# Changing a nanobody against a Campylobacterales DUF177 protein

The surface that this nanobody covered, on a DUF177 domain-containing protein from Campylobacterales, was centred on a helix rich in serine, glutamine and glutamate. Strands and loops on either side offered hydrophobic side chains and exposed backbone. All structures and outcomes described here were computed, and none was measured in an experiment.

Target sequence: MKIEFRKLPTVKKDFSTSLLSVKFEGTFCKISSTLAKFETTLRGTIECACCRCSETDTLDLDETFDFLVSDRVHKNEESEDLIIELNNDIIDFDEIIQSEVASFQSEYYLCDTCKENNEDFEKEF

Starting nanobody: EVQLVESGGGLVQPGGSLRLSCAASGVTSSSYVMGWFRQAPGKGREFVATHTPIGNSYRTNYADSVKGRFTISRDNAGNSVYLQMNSLRAEDTAVYYCLFLELAPPGSLSFYSYWGQGTQVTVSS

Co-folded model of the target and the binder:
């Protein structure tokens, strides 16, 4: 699903899209001539490598994902908000899903087996 | 095959600084999540930081224990990721590993992750 930035409304509009097993939905609207705000959720299942055993397992996603989108290049950003800079005025929802999923896949994750062992390795040190 | 080599570790006094580097070879794609993990003796591997491509920009994430002290950055031309570590503390003593996670092709959520062999950081007075 792709949308042109200049066609975004100034009043909040609902959207819902998916990529495979991941549902991406929420609201968007322009907040200035160069910025739009997305208030979204990511829900579904993805593959992750367990940080403890390194085996691939599945992670259930149910995450809030709020961000800004810009049609301009930003440098020396002072905001704590995530700003996604667009190519050619196009918002590609699949690209955003892929990138956020990859961020979760690269962070800490324990598979169900490792969680059920209920060991506190921090106490050992 | 992608191979990662970390460098820049060493012995430093509390309050000191170190800059870690990780260079990749065998890379055939330009889109990776790049990150750092660490492992102290007797503890599990701990997330430190990631640098994720999204649109024409990047998302950074930091563990709470390092936020404000560590800065992740990358050099796409050299397929390298860096970790600037300031205000180092004894609890930062660990082997630091870099991570490269290949972003999925369009229409996919599959992934491959690559780990380096680690570089030792020791913070001791």
């Amino acid at each position: 699903m792709k949308i042109e930035f200049r066609k975004l409304p100034t009043v909040k509009k609902d959207f819902s899209t998916s990529l495979l097993s991941v549902k991406f939905e929420g609201t968007f609207c322009k907040i200035s001539s160069t910025l739009a705000k997305f208030e979204t959720t990511l829900r579904g299942t993805i593959e992750c490598a367990c940080c403890r055993c390194s085996e691939t397992d599945t992670l259930d996603l149910d995450e809030t994902f709020d961000f800004l989108v810009s049609d301009r290049v930003h440098k020396n950003e002072e905001s704590e908000d995530l700003i996604i800079e667009l190519n050619n005025d196009i918002i590609d929802f699949d690209e955003i899903i892929q990138s956020e999923v990859a961020s979760f896949q690269s962070e800490y994750y324990l598979c169900d087996t490792c969680k059920e062992n209920n060991e506190d390795f921090e106490k050992e040190f | 095959e992608v191979q990662l080599v970390e460098s820049g570790g060493g012995l430093v006094q509390p309050g000191g600084s170190l800059r870690l580097s990780c260079a990749a070879s065998g890379v055939t794609s330009s889109s990776y999540v790049m990150g750092w993990f660490r492992q102290a003796p007797g503890k599990g591997r701990e997330f430190v930081a990631t640098h994720t491509p999204i649109g024409n920009s990047y998302r950074t994430n930091y563990a709470d224990s390092v936020k404000g002290r560590f800065t992740i950055s990358r050099d796409n031309a050299g397929n390298s990721v860096y970790l600037q570590m300031n205000s180092l503390r004894a609890e930062d003593t660990a082997v630091y590993y870099c991570l490269f996670l290949e972003l999925a092709p369009p229409g996919s959520l599959s992934f491959y992750s690559y780990w380096g062999q680690g570089t030792q950081v020791t913070v001791s007075s």

Residues are numbered sequentially along each chain, without an antibody numbering scheme. At the start, the binder's CDR2 lay against target residues Leu82 to Asn87 and reached Ser99 and Glu100 on the helix. The framework met target Ser103, Ser106 and Glu107, while CDR3 covered target Gln98 to Ser106 and extended to patches around target Leu19 and Cys48. Each design was made from the best one so far, called the reference, and compared with it.

1. In the model, Gly55Asn/Leu103Phe appeared to compromise binding. In CDR2, binder Gly55 had only grazed target Ile84, Glu85 and Glu95, and the asparagine packed against Ile84. In CDR3, the phenylalanine settled on target Ala102, but binder Leu101 lost its contact with that residue, and binder Pro105 lost its backbone hydrogen bond to target Gln98. These losses may have outweighed the new packing, although this design could not separate the two changes. The starting nanobody remained the reference.

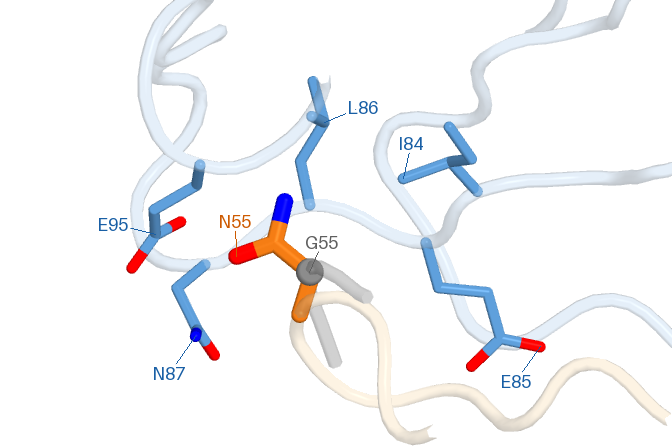
Gly55Asn, with the old residue in gray, the new side chain in orange and target Ile84, Glu85, Leu86, Asn87 and Glu95 in blue. Here and below, any dashes link polar atoms that lie close in one sampled model; the text counts only contacts that most of the models share.

2. With Leu99Thr in the binder, affinity was predicted to hold steady. Binder Leu99, at the base of CDR3, had rested on target Ser106, whereas the shorter, more polar threonine made no lasting contact with the target. Binder Leu109 also came away from target Val22. Neither contact seemed to contribute much, and the change was not kept.

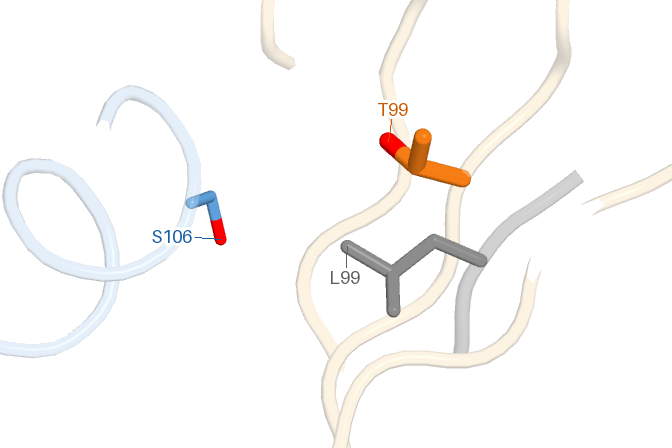
Leu99Thr beside target Ser106.

3. Ile54Arg was expected to weaken binding greatly. Binder Ile54, in CDR2, had packed against target Ile84 and Ser99, and with arginine there the nanobody could not be placed reliably on the target. A long, charged side chain probably suited this largely hydrophobic spot poorly, though there were no dependable new contacts to confirm it. The reference stood.

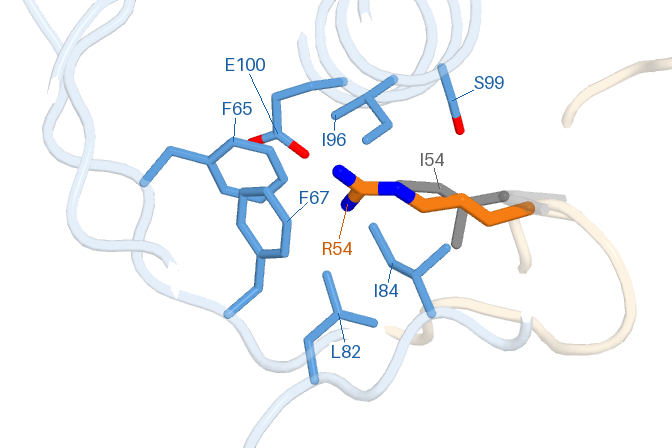
Ile54Arg laid onto the earlier design's pose, among target Phe65, Phe67, Leu82, Ile84, Ile96 and Ser99.

4. The Leu103Phe change on its own left predicted affinity about where it was. Binder Leu103 had only brushed target Gln98 and Ala102, while the larger ring lay against both and against target Ser99. Binder Phe111 gained contacts along the helix but left target Glu47, and binder Leu101 and Leu109 lost their packing on target Gln105 and Gln98, respectively. CDR3 seemed to have traded contacts evenly, and the change was dropped. This suggested that the loss in design 1 came from Gly55Asn or from the pairing.

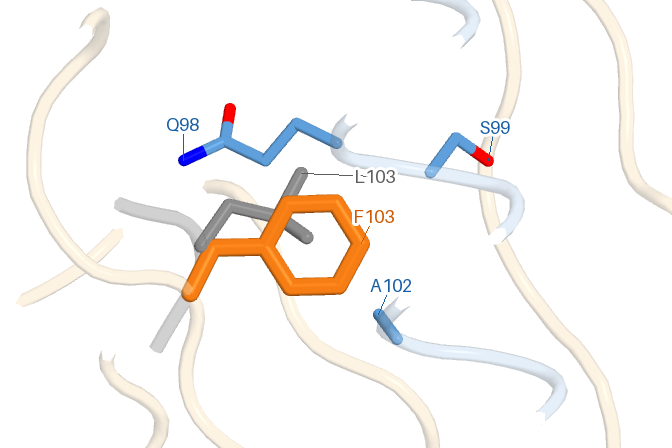
Leu103Phe with target Gln98, Ser99 and Ala102.

5. For Ala104Gly, the direction of predicted binding was upward. Binder Ala104, in CDR3, had hardly reached target Gln98, but the glycine formed a backbone hydrogen bond with it. Glycine allows backbone angles that alanine disfavors, which may have let the loop sit more comfortably against the glutamine. The gain came even though binder Leu101 lost packing on target Ala102, and binder Leu109 on target Val22 and Gln98. This design became the reference.

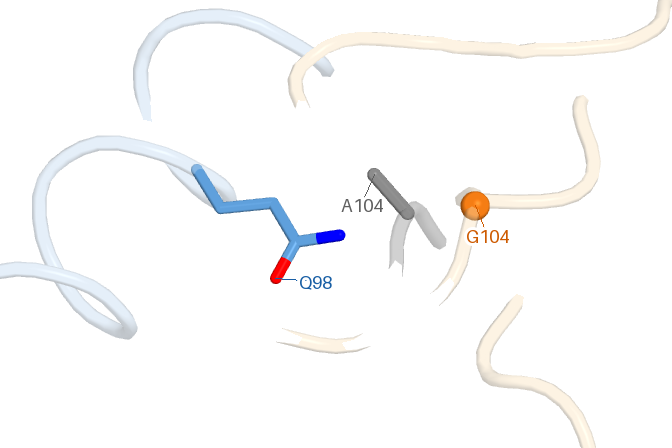
Ala104Gly next to target Gln98.

6. The binder carrying Val33Phe/Gly107Ser was modelled as binding far more weakly than the reference. In CDR1, Phe33 kept the valine's contacts with target Ala102 and Ser106 and added target Ser103. In CDR3, Ser107 stayed at the fringe of target Leu19 and Leu20, much like the glycine. Elsewhere, binder Ser57 lost its hydrogen bonds to the backbone of target Ile83 and Glu85. A bulky ring against the helix may have shifted CDR2, but neither change was tried alone. Both were discarded.

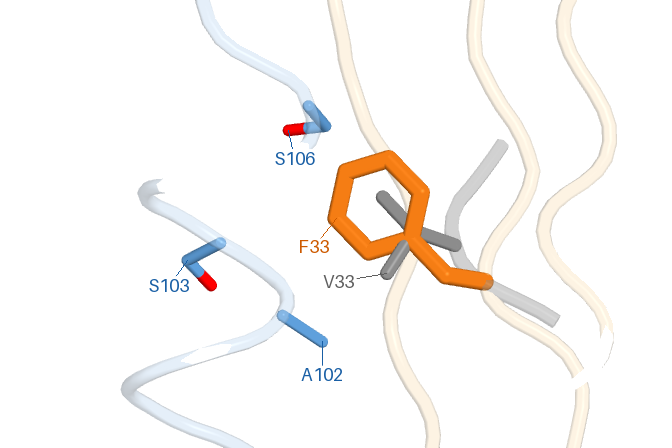
Val33Phe with target Ala102, Ser103 and Ser106.

7. According to the calculation, Phe111Tyr appeared to boost binding. Binder Phe111, in CDR3, had packed against target Glu47, Cys48, Ala49 and Gln105. Tyrosine kept the ring on Cys48 and Gln105 and hydrogen-bonded to the backbone of Ala49, so its hydroxyl probably helped by satisfying an exposed polar group. New packing also appeared between binder Arg59 and target Glu100, binder Leu109 and target Gln98, and binder Trp115 and target Tyr109. The change joined Ala104Gly in the reference.

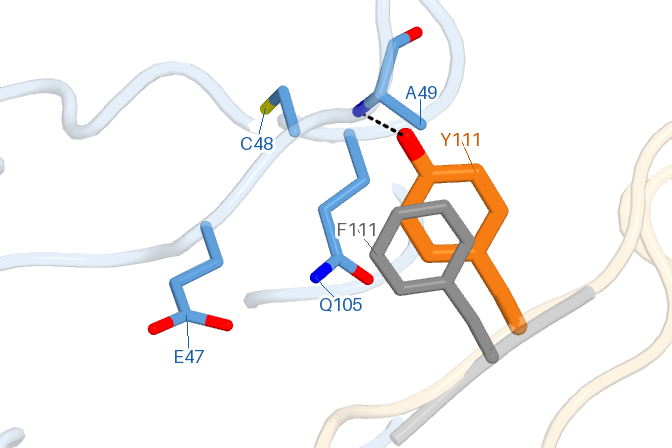
Phe111Tyr among target Glu47, Cys48, Ala49 and Gln105.

8. Once the binder carried Thr50Ser/Arg59Lys, its computed affinity rose. Both positions lay in CDR2. Serine, like threonine, made only glancing contact with target Ser103 and Ser106. Lysine did what arginine had done, packing against target Phe65, Leu82 and Glu100 and forming a salt bridge with that glutamate. Binder Leu103 gained packing on target Gln98, while binder Ile54 lost it on target Leu82. The contacts did not explain the gain, and neither change could be credited alone. Both entered the reference.

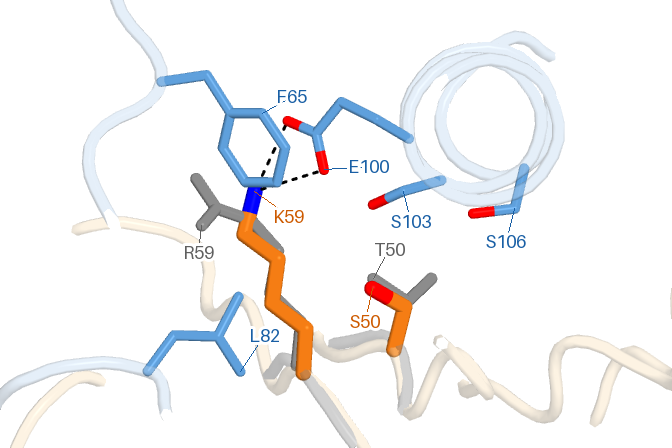
Thr50Ser and Arg59Lys with target Phe65, Leu82, Glu100, Ser103 and Ser106.

9. Ile54Val/Tyr58Phe was expected to leave binding much as it was. The smaller valine kept isoleucine's contacts with target Ile84 and Ser99 and exchanged target Phe65 for Ile96. Binder position 58, also in CDR2, scarcely met target Leu82 with or without its hydroxyl. Set beside the arginine of design 3, this suggested that hydrophobic character mattered more than exact shape at binder position 54. Neither change was retained.

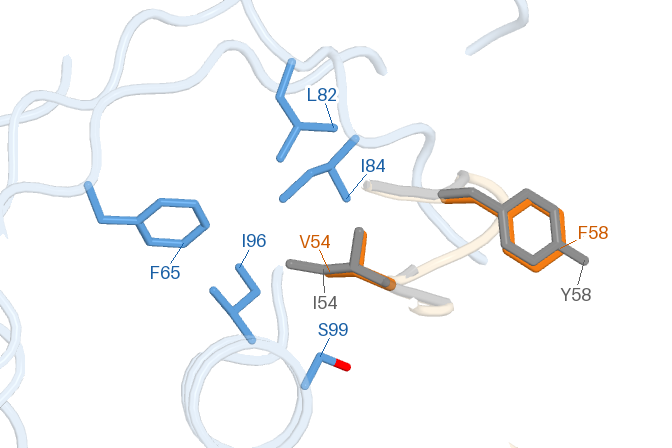
Ile54Val and Tyr58Phe with target Phe65, Leu82, Ile84, Ile96 and Ser99.

10. The Lys59Arg/Tyr111Phe pair lowered predicted affinity for the target. Both changes restored starting residues. Arginine made the same contacts as lysine, including the salt bridge to target Glu100. Phenylalanine regained packing on target Glu47 and Ala49 but gave up the hydrogen bond to the Ala49 backbone, and binder Arg45 lost a hydrogen bond to target Tyr109. The result agreed with the value of the hydroxyl in design 7, though the arginine may have shared the cost. The reference kept Lys59 and Tyr111.

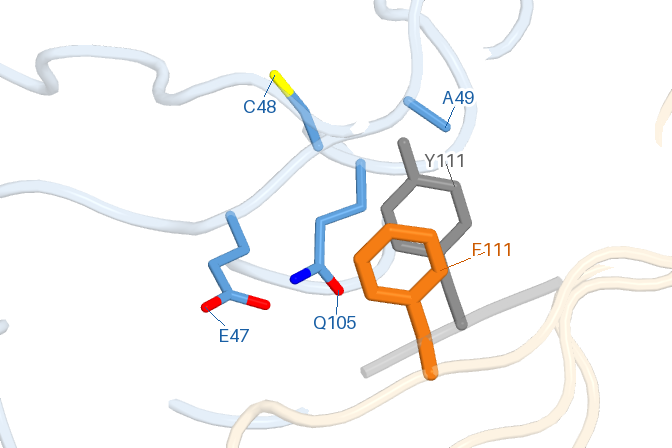
Tyr111Phe among target Glu47, Cys48, Ala49 and Gln105.

11. For Gly107Glu, predicted binding moved in no clear direction. The glutamate, like the glycine, only skimmed target Leu19 and Leu20. Binder Pro105 and Ser108 lost their backbone hydrogen bonds to target Gln98, perhaps offset by new packing of binder Pro106 on that glutamine and of binder Thr52 on target Ser99. The tolerance of this position made Val33Phe the likelier cause of the loss in design 6, without proving it. The reference was unchanged.

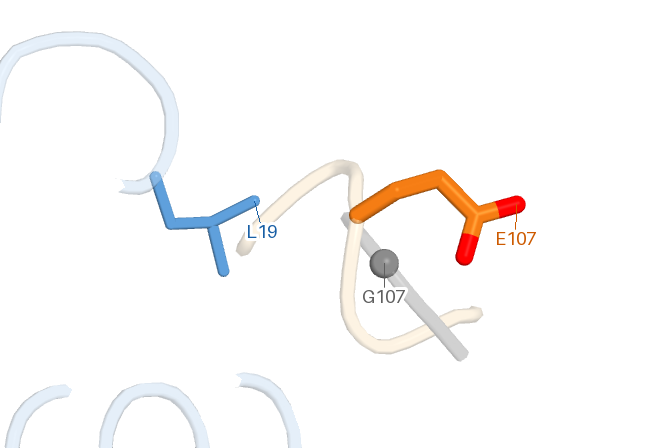
Gly107Glu near target Leu19.

12. The binder with Gly55Leu was computed to bind about as strongly as the reference. Where glycine had made little contact, leucine lay against target Ile84, Glu95 and Ile96, and binder Asn56 and Ser57 gained packing on target Asn87 and Ile84, respectively. The added contact brought no predicted benefit, so the glycine stayed. Because leucine fitted, size alone was unlikely to explain any harm from asparagine in design 1.

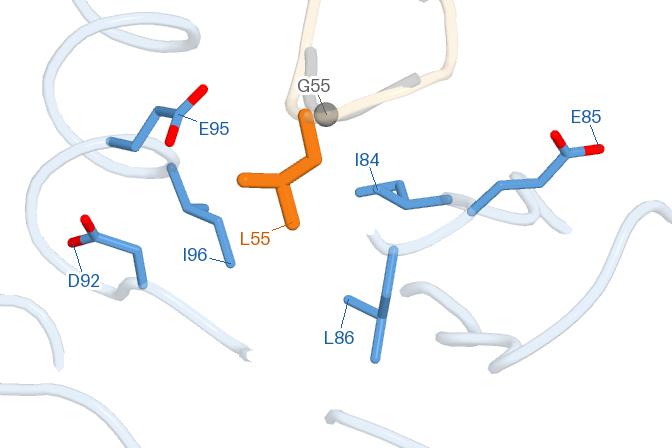
Gly55Leu with target Ile84, Glu85, Leu86, Asp92, Glu95 and Ile96.

13. In the prediction, Thr52Tyr/Tyr111Gln appeared to compromise binding severely. In CDR2, Thr52 had packed on target Ser103, and tyrosine extended this to target Ser99 and Glu100, hydrogen-bonding to the latter. In CDR3, Gln111 held only target Gln105, losing both the packing on target Cys48 and the bond to the Ala49 backbone. Binder Leu109 also left target Gln98. Removing the ring at binder position 111 was a plausible cause, but crowding by the new tyrosine could not be excluded. Both changes were set aside.

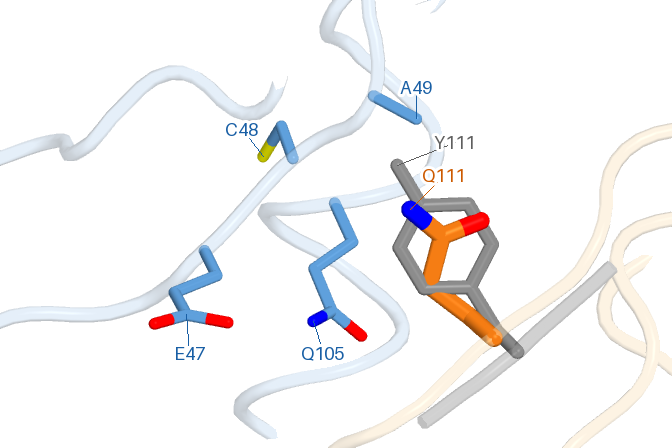
Tyr111Gln among target Glu47, Cys48, Ala49 and Gln105.

14. With Tyr58Ser/Gly104Ser in the binder, affinity was predicted to fall. Binder position 58 remained at the edge of target Leu82, Ser104 preserved the glycine's backbone hydrogen bond to target Gln98, and binder Thr52 gained packing on target Ser99. The contacts therefore offered no explanation. A preference for glycine at binder position 104 would fit design 5, but the ring at position 58 might also have supported CDR2. Neither change was adopted.

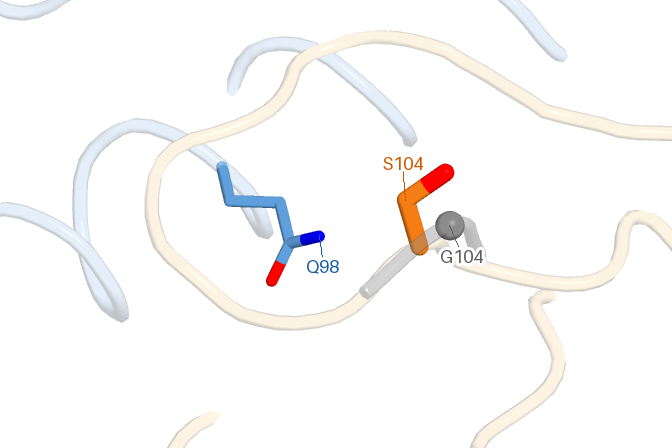
Gly104Ser next to target Gln98.

15. Leu99Gly was expected to weaken binding sharply. Binder Leu99 had rested on target Ser106, and without its side chain the model found no reliable arrangement of the complex. Threonine had given up the same contact at no evident cost in design 2, so the cause was probably structural: glycine may have loosened the base of CDR3 or left a cavity beneath it. The leucine stayed.

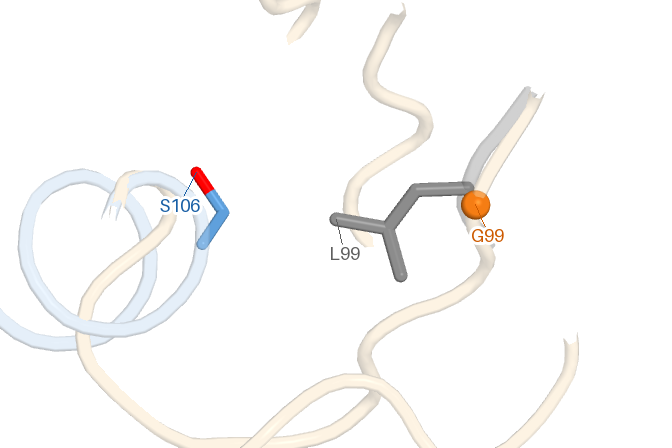
Leu99Gly laid onto the earlier design's pose, beside target Ser106.

The best design overall was design 8, which carried Thr50Ser/Arg59Lys/Ala104Gly/Phe111Tyr. It was predicted to bind far better than the starting nanobody, and its interface was modelled with confidence.

Final nanobody: EVQLVESGGGLVQPGGSLRLSCAASGVTSSSYVMGWFRQAPGKGREFVASHTPIGNSYKTNYADSVKGRFTISRDNAGNSVYLQMNSLRAEDTAVYYCLFLELGPPGSLSYYSYWGQGTQVTVSS

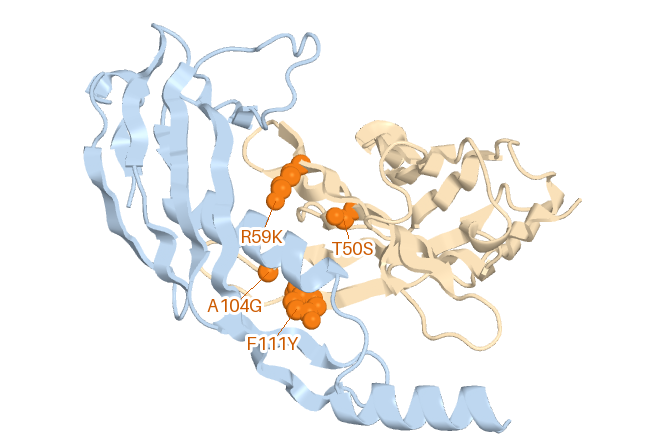
The whole final complex, with the target in pale blue, the binder in pale orange and the side chains that differ from the start as orange spheres.

For this target, the predictions favored a binder that covered the helix and hydrogen-bonded to exposed backbone on both sides of it. In CDR3, they favored tyrosine at position 111, with its ring on target Cys48 and Gln105 and a bond to the Ala49 backbone, and glycine at position 104, beside target Gln98. In CDR2, they favored a branched hydrophobic residue at position 54 against target Ile84, and Lys59, paired with target Glu100, together with Ser50. Binder Asn56 and Ser57 along the target strand, Leu109 against target Leu19 and Leu20, and framework Phe37 and Phe47 on the helix also carried the interface, though they were never varied.

The predictions disfavored arginine at binder position 54 and glycine at position 99. Designs with a large aromatic residue at binder position 33 or 52, or with glutamine at 111, also fared badly, although each carried a second change. Larger side chains at binder positions 55 and 103 added contacts without improving predicted binding, so extra contact alone was a poor guide on this surface.